# Reshaping a nanobody against a DUF6471 protein

The target, a DUF6471 domain-containing protein from Burkholderiales: MNPRQFYEARAKSIVKEVRETKDISYKELARRLEATGVTVDVQVLINRINQGKFSFAFALQLLAVMGVEHLEIPQQQAPLKAPGAKKLAR

The starting binder, a nanobody (VHH): ELQLVESGGGLVQAGGSLTVSCAASGFTIRESSMHWSRQAPGKERELVATIVLGIVRSYADTVKGRFTISRDNAKNTLYLQMNSLKPEDTAMYYCARREPGEYGAYYWGQGTQVTVSG

Backbone model:
């Protein structure tokens, strides 16, 4: 995975995995955003998150309403996995 | 086989501190999504602290500023440091791991009891 693809995938994964781990439905996420004064269509929210087309400001808002307090910036260790190496994920 | 074994629970005086541990085997915690939950008698299990993908930490409002989730990747162990303990923190504390991806399965430990007196 090239560096741009890596960071794009990580940004999307962070938002999605936080939501999943904290068991927050998209309806509940939308409700939390609306409580902060943001007008939200649930389907639009789902699409924005799945496509990864969200501003850094919106990402911060999403993480905040989901209760995130600390984010370690991901670092790509190596651009490619070694040829012939076993895949680490199934 | 995936296993999570909590330890370090005990009796502690209100205002005191305690660290509970969760030794993991069968997977590497480095980039895993894990959390601590707790269940007090007669109450539903509640999420206490999370570490998502190894890099994102969050806490329940009831423990913010008092509890810290952390990990030691070399020991494959997750920690929960609990400071300024209150009687309301008395509960069985469970370590859990979520499989990556949408609708990933959860794996739970057996729990360790924390009792706060005073």
């Amino acid at each position: 995975m090239n560096p741009r693809q890596f960071y794009e995938a990580r940004a999307k994964s962070i938002v999605k995995e936080v939501r999943e781990t904290k068991d927050i439905s998209y309806k509940e996420l939308a409700r939390r955003l609306e409580a902060t004064g943001v007008t939200v269509d649930v389907q639009v929210l789902i699409n924005r998150i799945n496509q990864g087309k969200f501003s850094f400001a919106f990402a911060l808002q999403l993480l905040a309403v989901m209760g995130v307090e600390h984010l370690e910036i991901p670092q790509q260790q190596a651009p490619l996995k070694a040829p012939g190496a076993k895949k680490l994920a199934r | 086989e995936l296993q999570l074994v909590e330890s370090g629970g005990g009796l502690v005086q209100a205002g005191g501190s305690l660290t509970v541990s969760c030794a993991a085997s069968g997977f590497t915690i480095r980039e895993s999504s894990m959390h601590w939950s707790r269940q007090a008698p007669g109450k539903e299990r509640e999420l206490v602290a999370t570490i998502v993908l190894g890099i994102v930490r969050s806490y329940a409002d009831t423990v913010k500023g008092r509890f810290t989730i952390s990990r030691d990747n070399a020991k494959n162990t997750l920690y929960l440091q609990m400071n300024s303990l209150k009687p309301e923190d008395t509960a069985m504390y469970y370590c859990a791991r979520r499989e990556p991806g949408e609708y990933g399965a959860y794996y739970w430990g057996q729990g360790t009891q924390v009792t706060v007196s005073g």

The site on the target has a helical part, where charged Arg10, Glu17, Glu20 and Lys22 accompany Ser13, Ile14, Val18 and Thr21. It also includes the loop residues Asp23 and Val68, and a short strand running from Glu69 to Leu71, followed by Glu72.

Every structure and effect on binding here is a computed estimate, plausible perhaps, but never measured. Each mutant is compared with the reference, meaning the best design so far. Numbering is sequential along each chain, and CDR1, CDR2 and CDR3 are the nanobody's binding loops.

## 1. What does T50H do in CDR2?

Prediction: T50H diminishes binding. It replaces the binder's small threonine with a bulkier histidine ring. Neither this mutant nor the starting design can be placed reliably on the target, so there are no contacts to explain the loss.

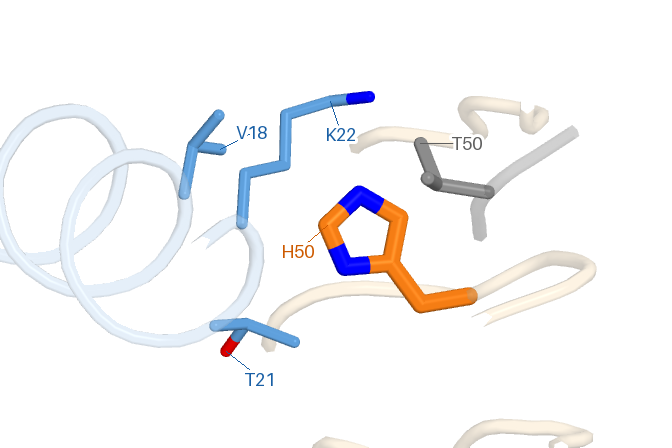
T50H, with the old side chain in gray, the new one in orange, and target Val18, Thr21 and Lys22 in blue. Only one of the repeated predictions is pictured each time, with dashes for its possible hydrogen bonds; the text follows the consensus of the predictions, so the two can differ.

## 2. How does the starting design respond to S58D?

Prediction: Binding is weaker with S58D. The mutation puts a negative charge on a neutral CDR2 position, but with the binder's placement uncertain before and after, the cause stays open.

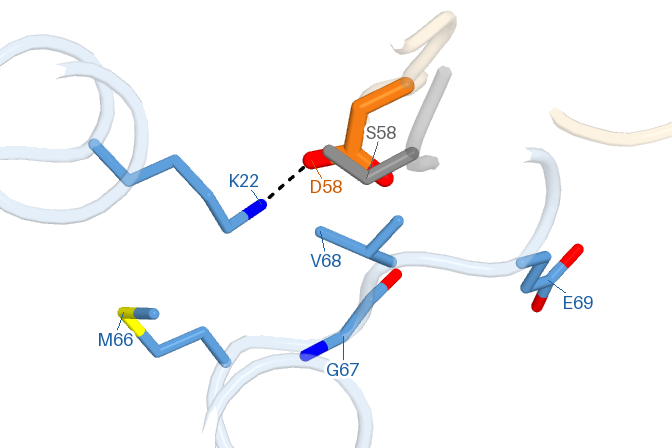
S58D beside target Lys22, Val68 and Glu69.

## 3. What if R57V removes a charge?

Prediction: R57V is expected to diminish binding. A long, positive arginine in CDR2 becomes a short, branched valine. Neither has dependable contacts to interpret.

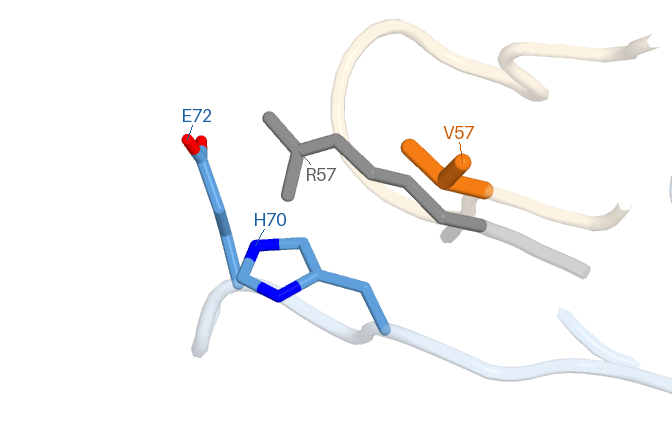
R57V with target His70 and Glu72.

## 4. What does G101N+E102T do in CDR3?

Prediction: Binding comes out weaker for G101N+E102T. The loop trades a flexible glycine and an acidic glutamate for two neutral polar residues. The binder still has no settled position, and the two effects cannot be separated.

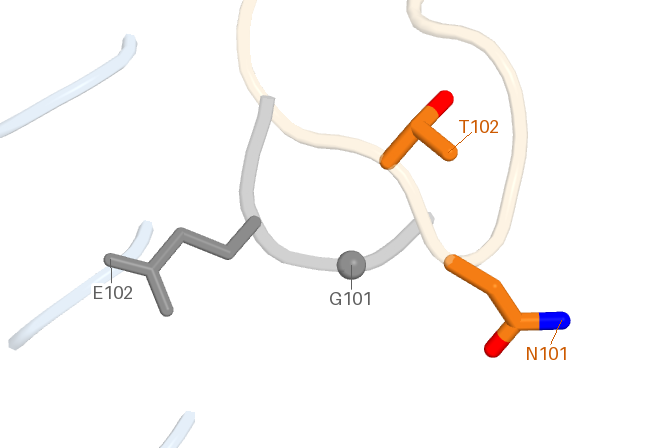
G101N+E102T with the designs overlaid and no target residue close enough to draw.

## 5. How do the two lysines of I55K+R98K fare?

Prediction: I55K+R98K diminishes binding. A hydrophobic CDR2 residue becomes charged, while CDR3 exchanges one positive side chain for another. No trustworthy contacts emerge to explain this, and the starting design remains the reference.

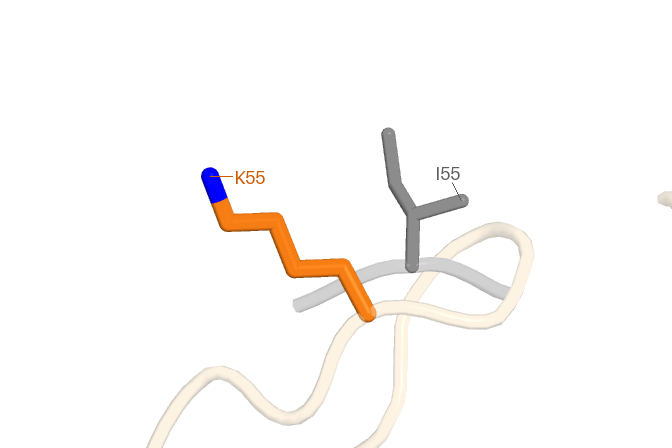
I55K in an overlay of the two designs, with no target residue within drawing range.

## 6. What happens when I55V+V56A trims CDR2?

Prediction: The modelled interface improves with I55V+V56A, and this mutant becomes the reference. The nanobody now takes up a well-defined position. Its Val55 rests against target Ile14, Leu71 and Glu72 and makes a backbone-to-backbone hydrogen bond with Glu72, while its Ala56 sits against target Val68.

Both side chains stay hydrophobic but shrink, which may let the loop approach closely enough to pair backbones with the target. Since they change together, neither earns the credit alone.

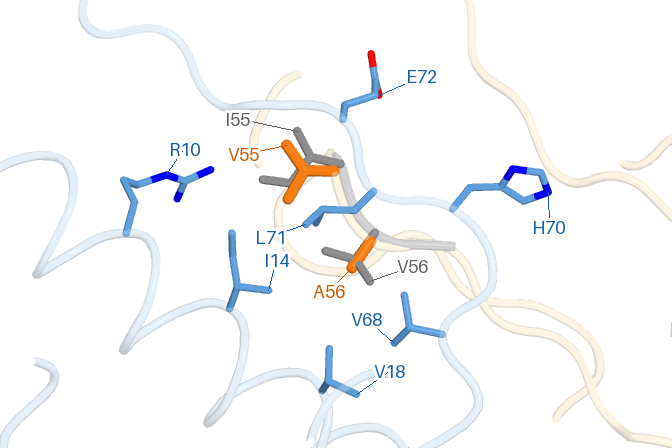
I55V+V56A among target Ile14, Val68, Leu71 and Glu72.

## 7. What do the two leucines of H35L+A56L bring?

Prediction: Binding is far weaker with H35L+A56L. In the reference, His35 of CDR1 only grazes target Thr21, and Ala56 of CDR2 lies against target Val68. With both turned to leucine, the binder can no longer be placed with confidence. Crowding at its position 56 is plausible, though this pair alone cannot show it.

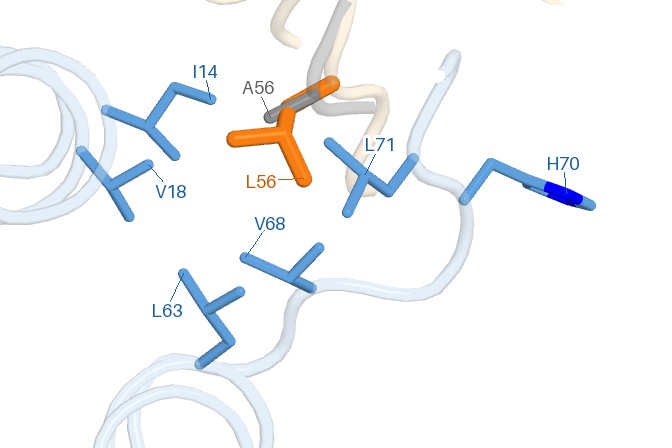
A56L with target Val18, Leu63, Val68 and Leu71.

## 8. What comes of changing two loops with Y59D+G101M?

Prediction: The modelled interface deteriorates sharply with Y59D+G101M. Beforehand, Tyr59 of CDR2 brushes target Gly67, Glu69 and His70, and Gly101 of CDR3 hydrogen-bonds through its backbone to target Glu17. Afterwards no reliable arrangement remains. The aspartate might repel target Glu69, or the methionine might disturb CDR3.

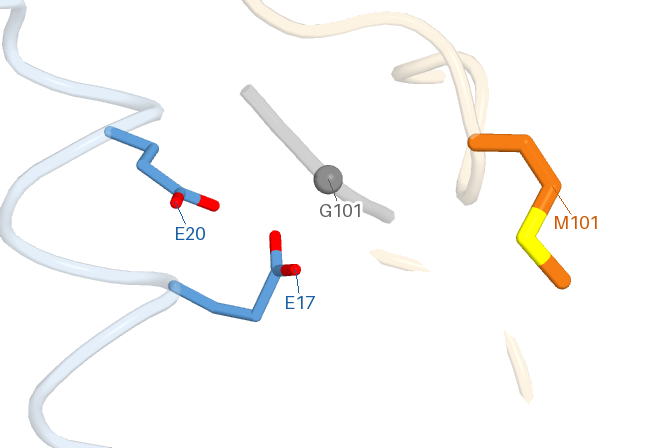
G101M overlaid on the reference, near target Glu17 and Glu20.

## 9. How does T50E+V52A affect contact with the helix?

Prediction: T50E+V52A diminishes binding. The binder's Val52 nestles against target Glu17, Val18 and Thr21, whereas alanine scarcely reaches the first two. Its Glu50, like the threonine before it, makes only glancing contact, now with target Val18 and Lys22 as well as Thr21.

Binder Ser33 gains a hydrogen bond to target Glu17 as binder Gly101 loses one. The likely costs are thinner hydrophobic packing and a new charge without a firm partner.

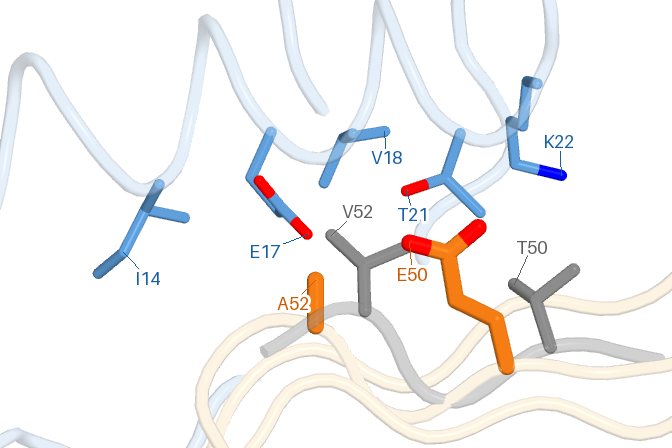
T50E+V52A facing target Glu17, Val18, Thr21 and Lys22.

## 10. What is the effect of S58I+E102N?

Prediction: S58I+E102N gives weaker binding. In CDR2, Ser58 hydrogen-bonds to target Lys22, while isoleucine instead leans on target Val18, Thr21 and Lys22. In CDR3, Asn102 fails to keep the contact that Glu102 has with target Glu20.

The binder also shifts. Despite some new contacts, its Ala56 leaves target Val68 and its Arg57 loses a backbone hydrogen bond to target Glu69. The added packing seems not to repay the disturbance along the strand.

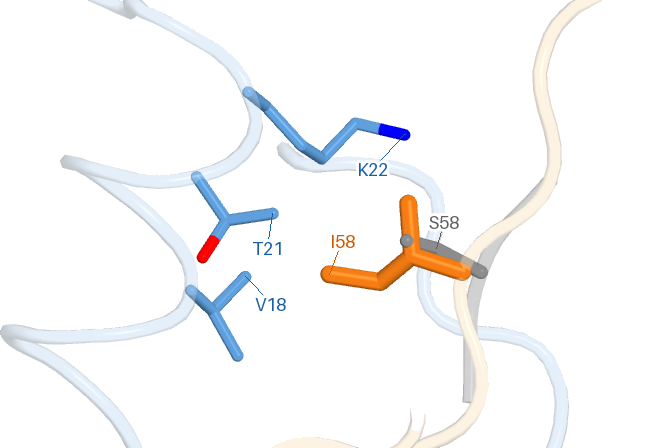
S58I with the designs overlaid, beside target Val18, Thr21 and Lys22.

## 11. What if G54M adds a side chain to CDR2?

Prediction: The modelled interface deteriorates with G54M. Glycine and methionine both merely skim target Glu72, so the contacts do not explain the result. The loop may need glycine's backbone freedom here.

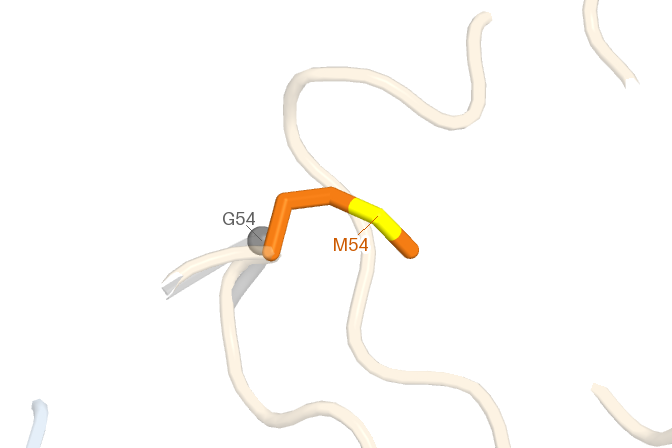
G54M, with no target residue near enough to show.

## 12. How does the binder respond to V52S+R98F?

Prediction: V52S+R98F greatly diminishes binding. In the reference, binder Val52 covers target Glu17, Val18 and Thr21, while binder Arg98 forms a salt bridge with target Glu17 and lies along Glu20 and Thr21.

The mutant has no dependable placement. Serine offers little hydrophobic surface and phenylalanine cannot make a salt bridge, so either or both could loosen the hold on the helix.

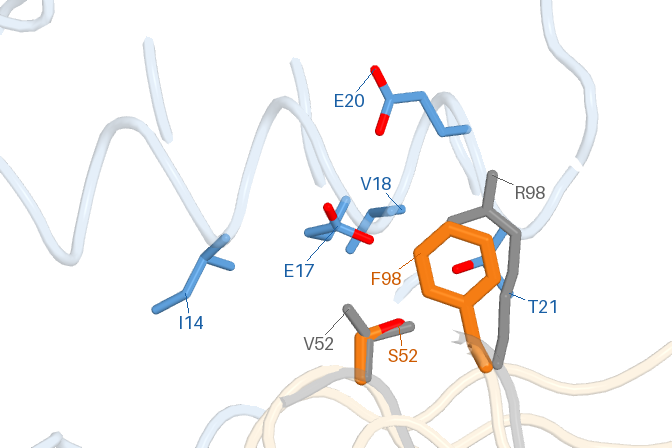
V52S+R98F overlaid on the reference, with target Glu17, Val18, Glu20 and Thr21.

## 13. What does A56L do by itself?

Prediction: Binding is far weaker with A56L alone. The binder's alanine fits against target Val68, but with leucine the whole arrangement becomes uncertain. This mutation is therefore enough to produce a loss like that of mutant 7. The poorly placed starting design has valine here, which also suggests room for only a very small side chain.

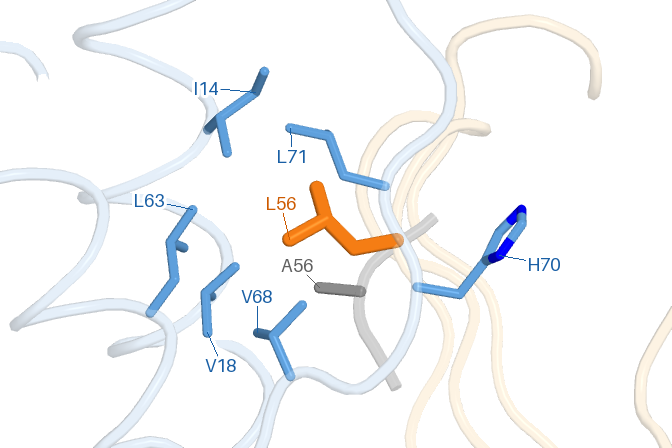
A56L among target Ile14, Val18, Val68 and Leu71.

## 14. What happens when G101Y puts a ring in CDR3?

Prediction: Binding is about the same with G101Y, and the reference is kept. The glycine's backbone hydrogen bond to target Glu17 disappears, and tyrosine finds no lasting partner. Among other adjustments, binder Glu31 gains a salt bridge with target Arg10, and binder Ser33 a hydrogen bond to target Glu17. Gains and losses appear to cancel.

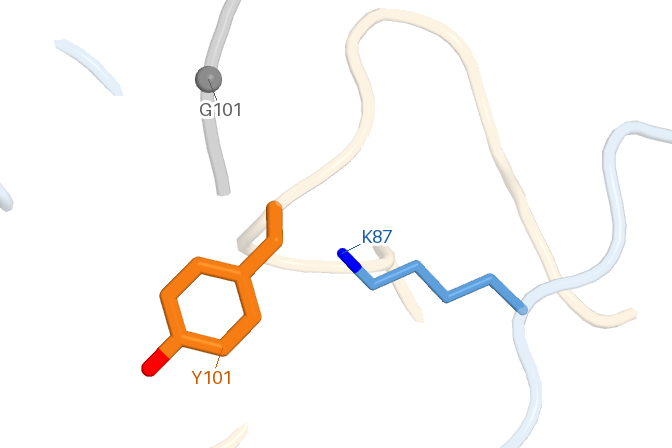
G101Y with the designs overlaid and target Lys87 drawn.

## 15. What does L53N+R57I change in CDR2?

Prediction: L53N+R57I boosts binding, and both mutations are carried forward. The binder's Leu53 simply lies against target Ser13, Ile14 and Glu17. Asparagine still touches the last two and adds hydrogen bonds to target Arg10, Ser13 and Glu17. Its amide can both donate and accept, which probably suits this polar patch.

Binder Ile57 keeps arginine's backbone bonds to target Glu69 and His70. Elsewhere, binder Glu31 pairs with target Arg10, and target Glu17 exchanges its bonds to binder Arg98 and Gly101 for one to Ser33. The contacts point toward L53N, but no mutant tests it alone.

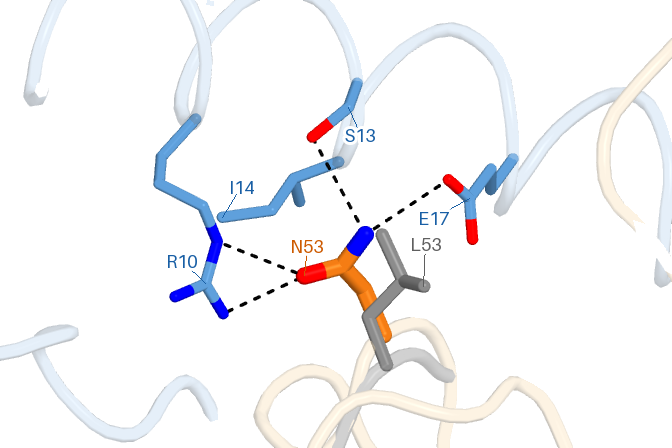
L53N facing target Arg10, Ser13, Ile14 and Glu17.

## 16. How does Y106R fare in CDR3?

Prediction: Binding is stronger with Y106R, which joins the reference. Tyrosine makes only faint contact with target Glu20, Thr21 and Asp23. Arginine forms a salt bridge with that aspartate and a hydrogen bond to the threonine's backbone.

A long, positive side chain seems well matched to this acidic end of the helix. The gain comes even though binder Arg98 loses a salt bridge with target Glu20 and binder Asn53 loses packing against target Glu17.

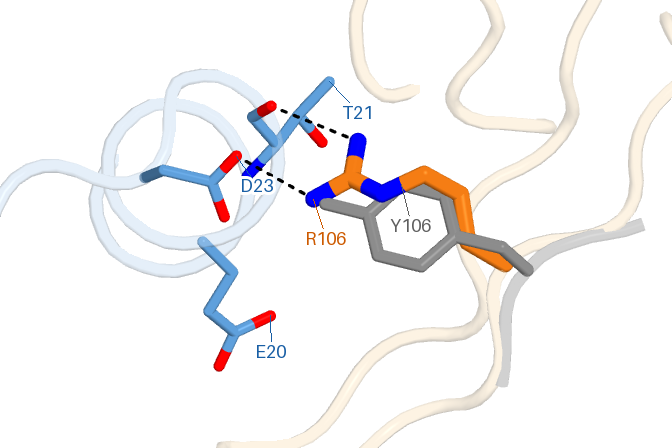
Y106R beside target Glu20, Thr21 and Asp23.

## 17. What does S58D do in the current reference?

Prediction: The modelled interface deteriorates with S58D. The serine's hydrogen bond to target Lys22 becomes a salt bridge, and the aspartate also touches target Gly67. However, its negative charge lands close to target Glu69, and that repulsion may outweigh the attraction. A new salt bridge has to be judged together with its neighbors.

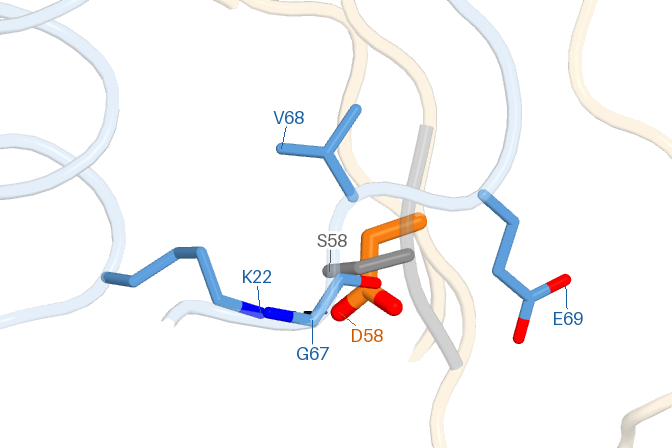
S58D with target Lys22, Gly67, Val68 and Glu69.

## 18. What if T50A shortens a CDR2 side chain?

Prediction: T50A leaves binding essentially unchanged and is not adopted. Threonine hardly reaches target Thr21 and Lys22, and alanine makes no steady contact, while binder Asn53 regains its packing against target Glu17. The threonine apparently contributes little, although both mutants with a larger residue here fare worse.

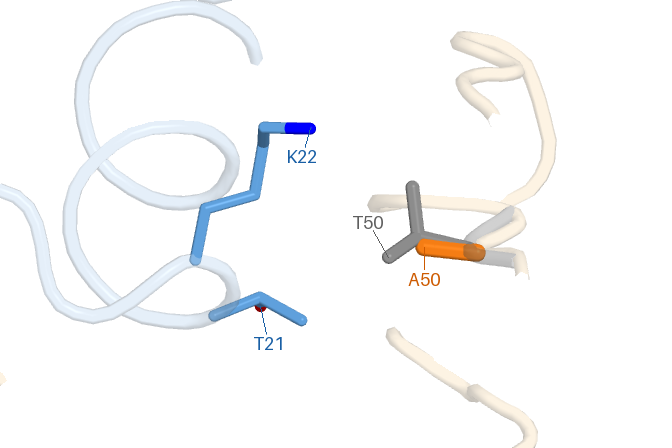
T50A near target Thr21 and Lys22.

## The best design and what this target wants

The best design overall is mutant 16, which carries L53N+I55V+V56A+R57I+Y106R. Its interface is modelled with confidence, and its predicted binding is far stronger than that of the starting nanobody.

Its sequence: ELQLVESGGGLVQAGGSLTVSCAASGFTIRESSMHWSRQAPGKERELVATIVNGVAISYADTVKGRFTISRDNAKNTLYLQMNSLKPEDTAMYYCARREPGEYGARYWGQGTQVTVSG

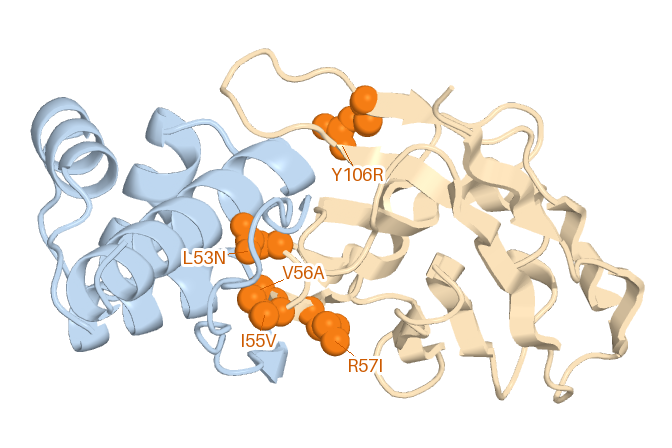
The final complex, with the target in pale blue, the binder in pale orange, and side chains that differ from the start as orange spheres.

The predictions favor a CDR2 that lies close along the target's strand, with binder Val55 and Ile57 making backbone hydrogen bonds to target Glu69, His70 and Glu72. Compact hydrophobic side chains appear to suit this fit: valine at binder positions 52 and 55, and especially alanine at 56.

Around that core, the models favor polar partners for the helical part of the site. Binder Asn53 bonds to target Arg10, Ser13 and Glu17, supported by binder Glu31 and Ser33. A neutral Ser58 on the binder meets target Lys22, its Arg98 lies along target Glu20 and Thr21, and its positive Arg106 reaches target Asp23.

On the binder, the predictions argue against bulk at position 56 above all, and also against large residues at 50 and 54 and a negative charge at 58. Shrinking its Val52 or replacing its Tyr59 or Arg98 looks risky too, though that evidence comes only from paired mutations.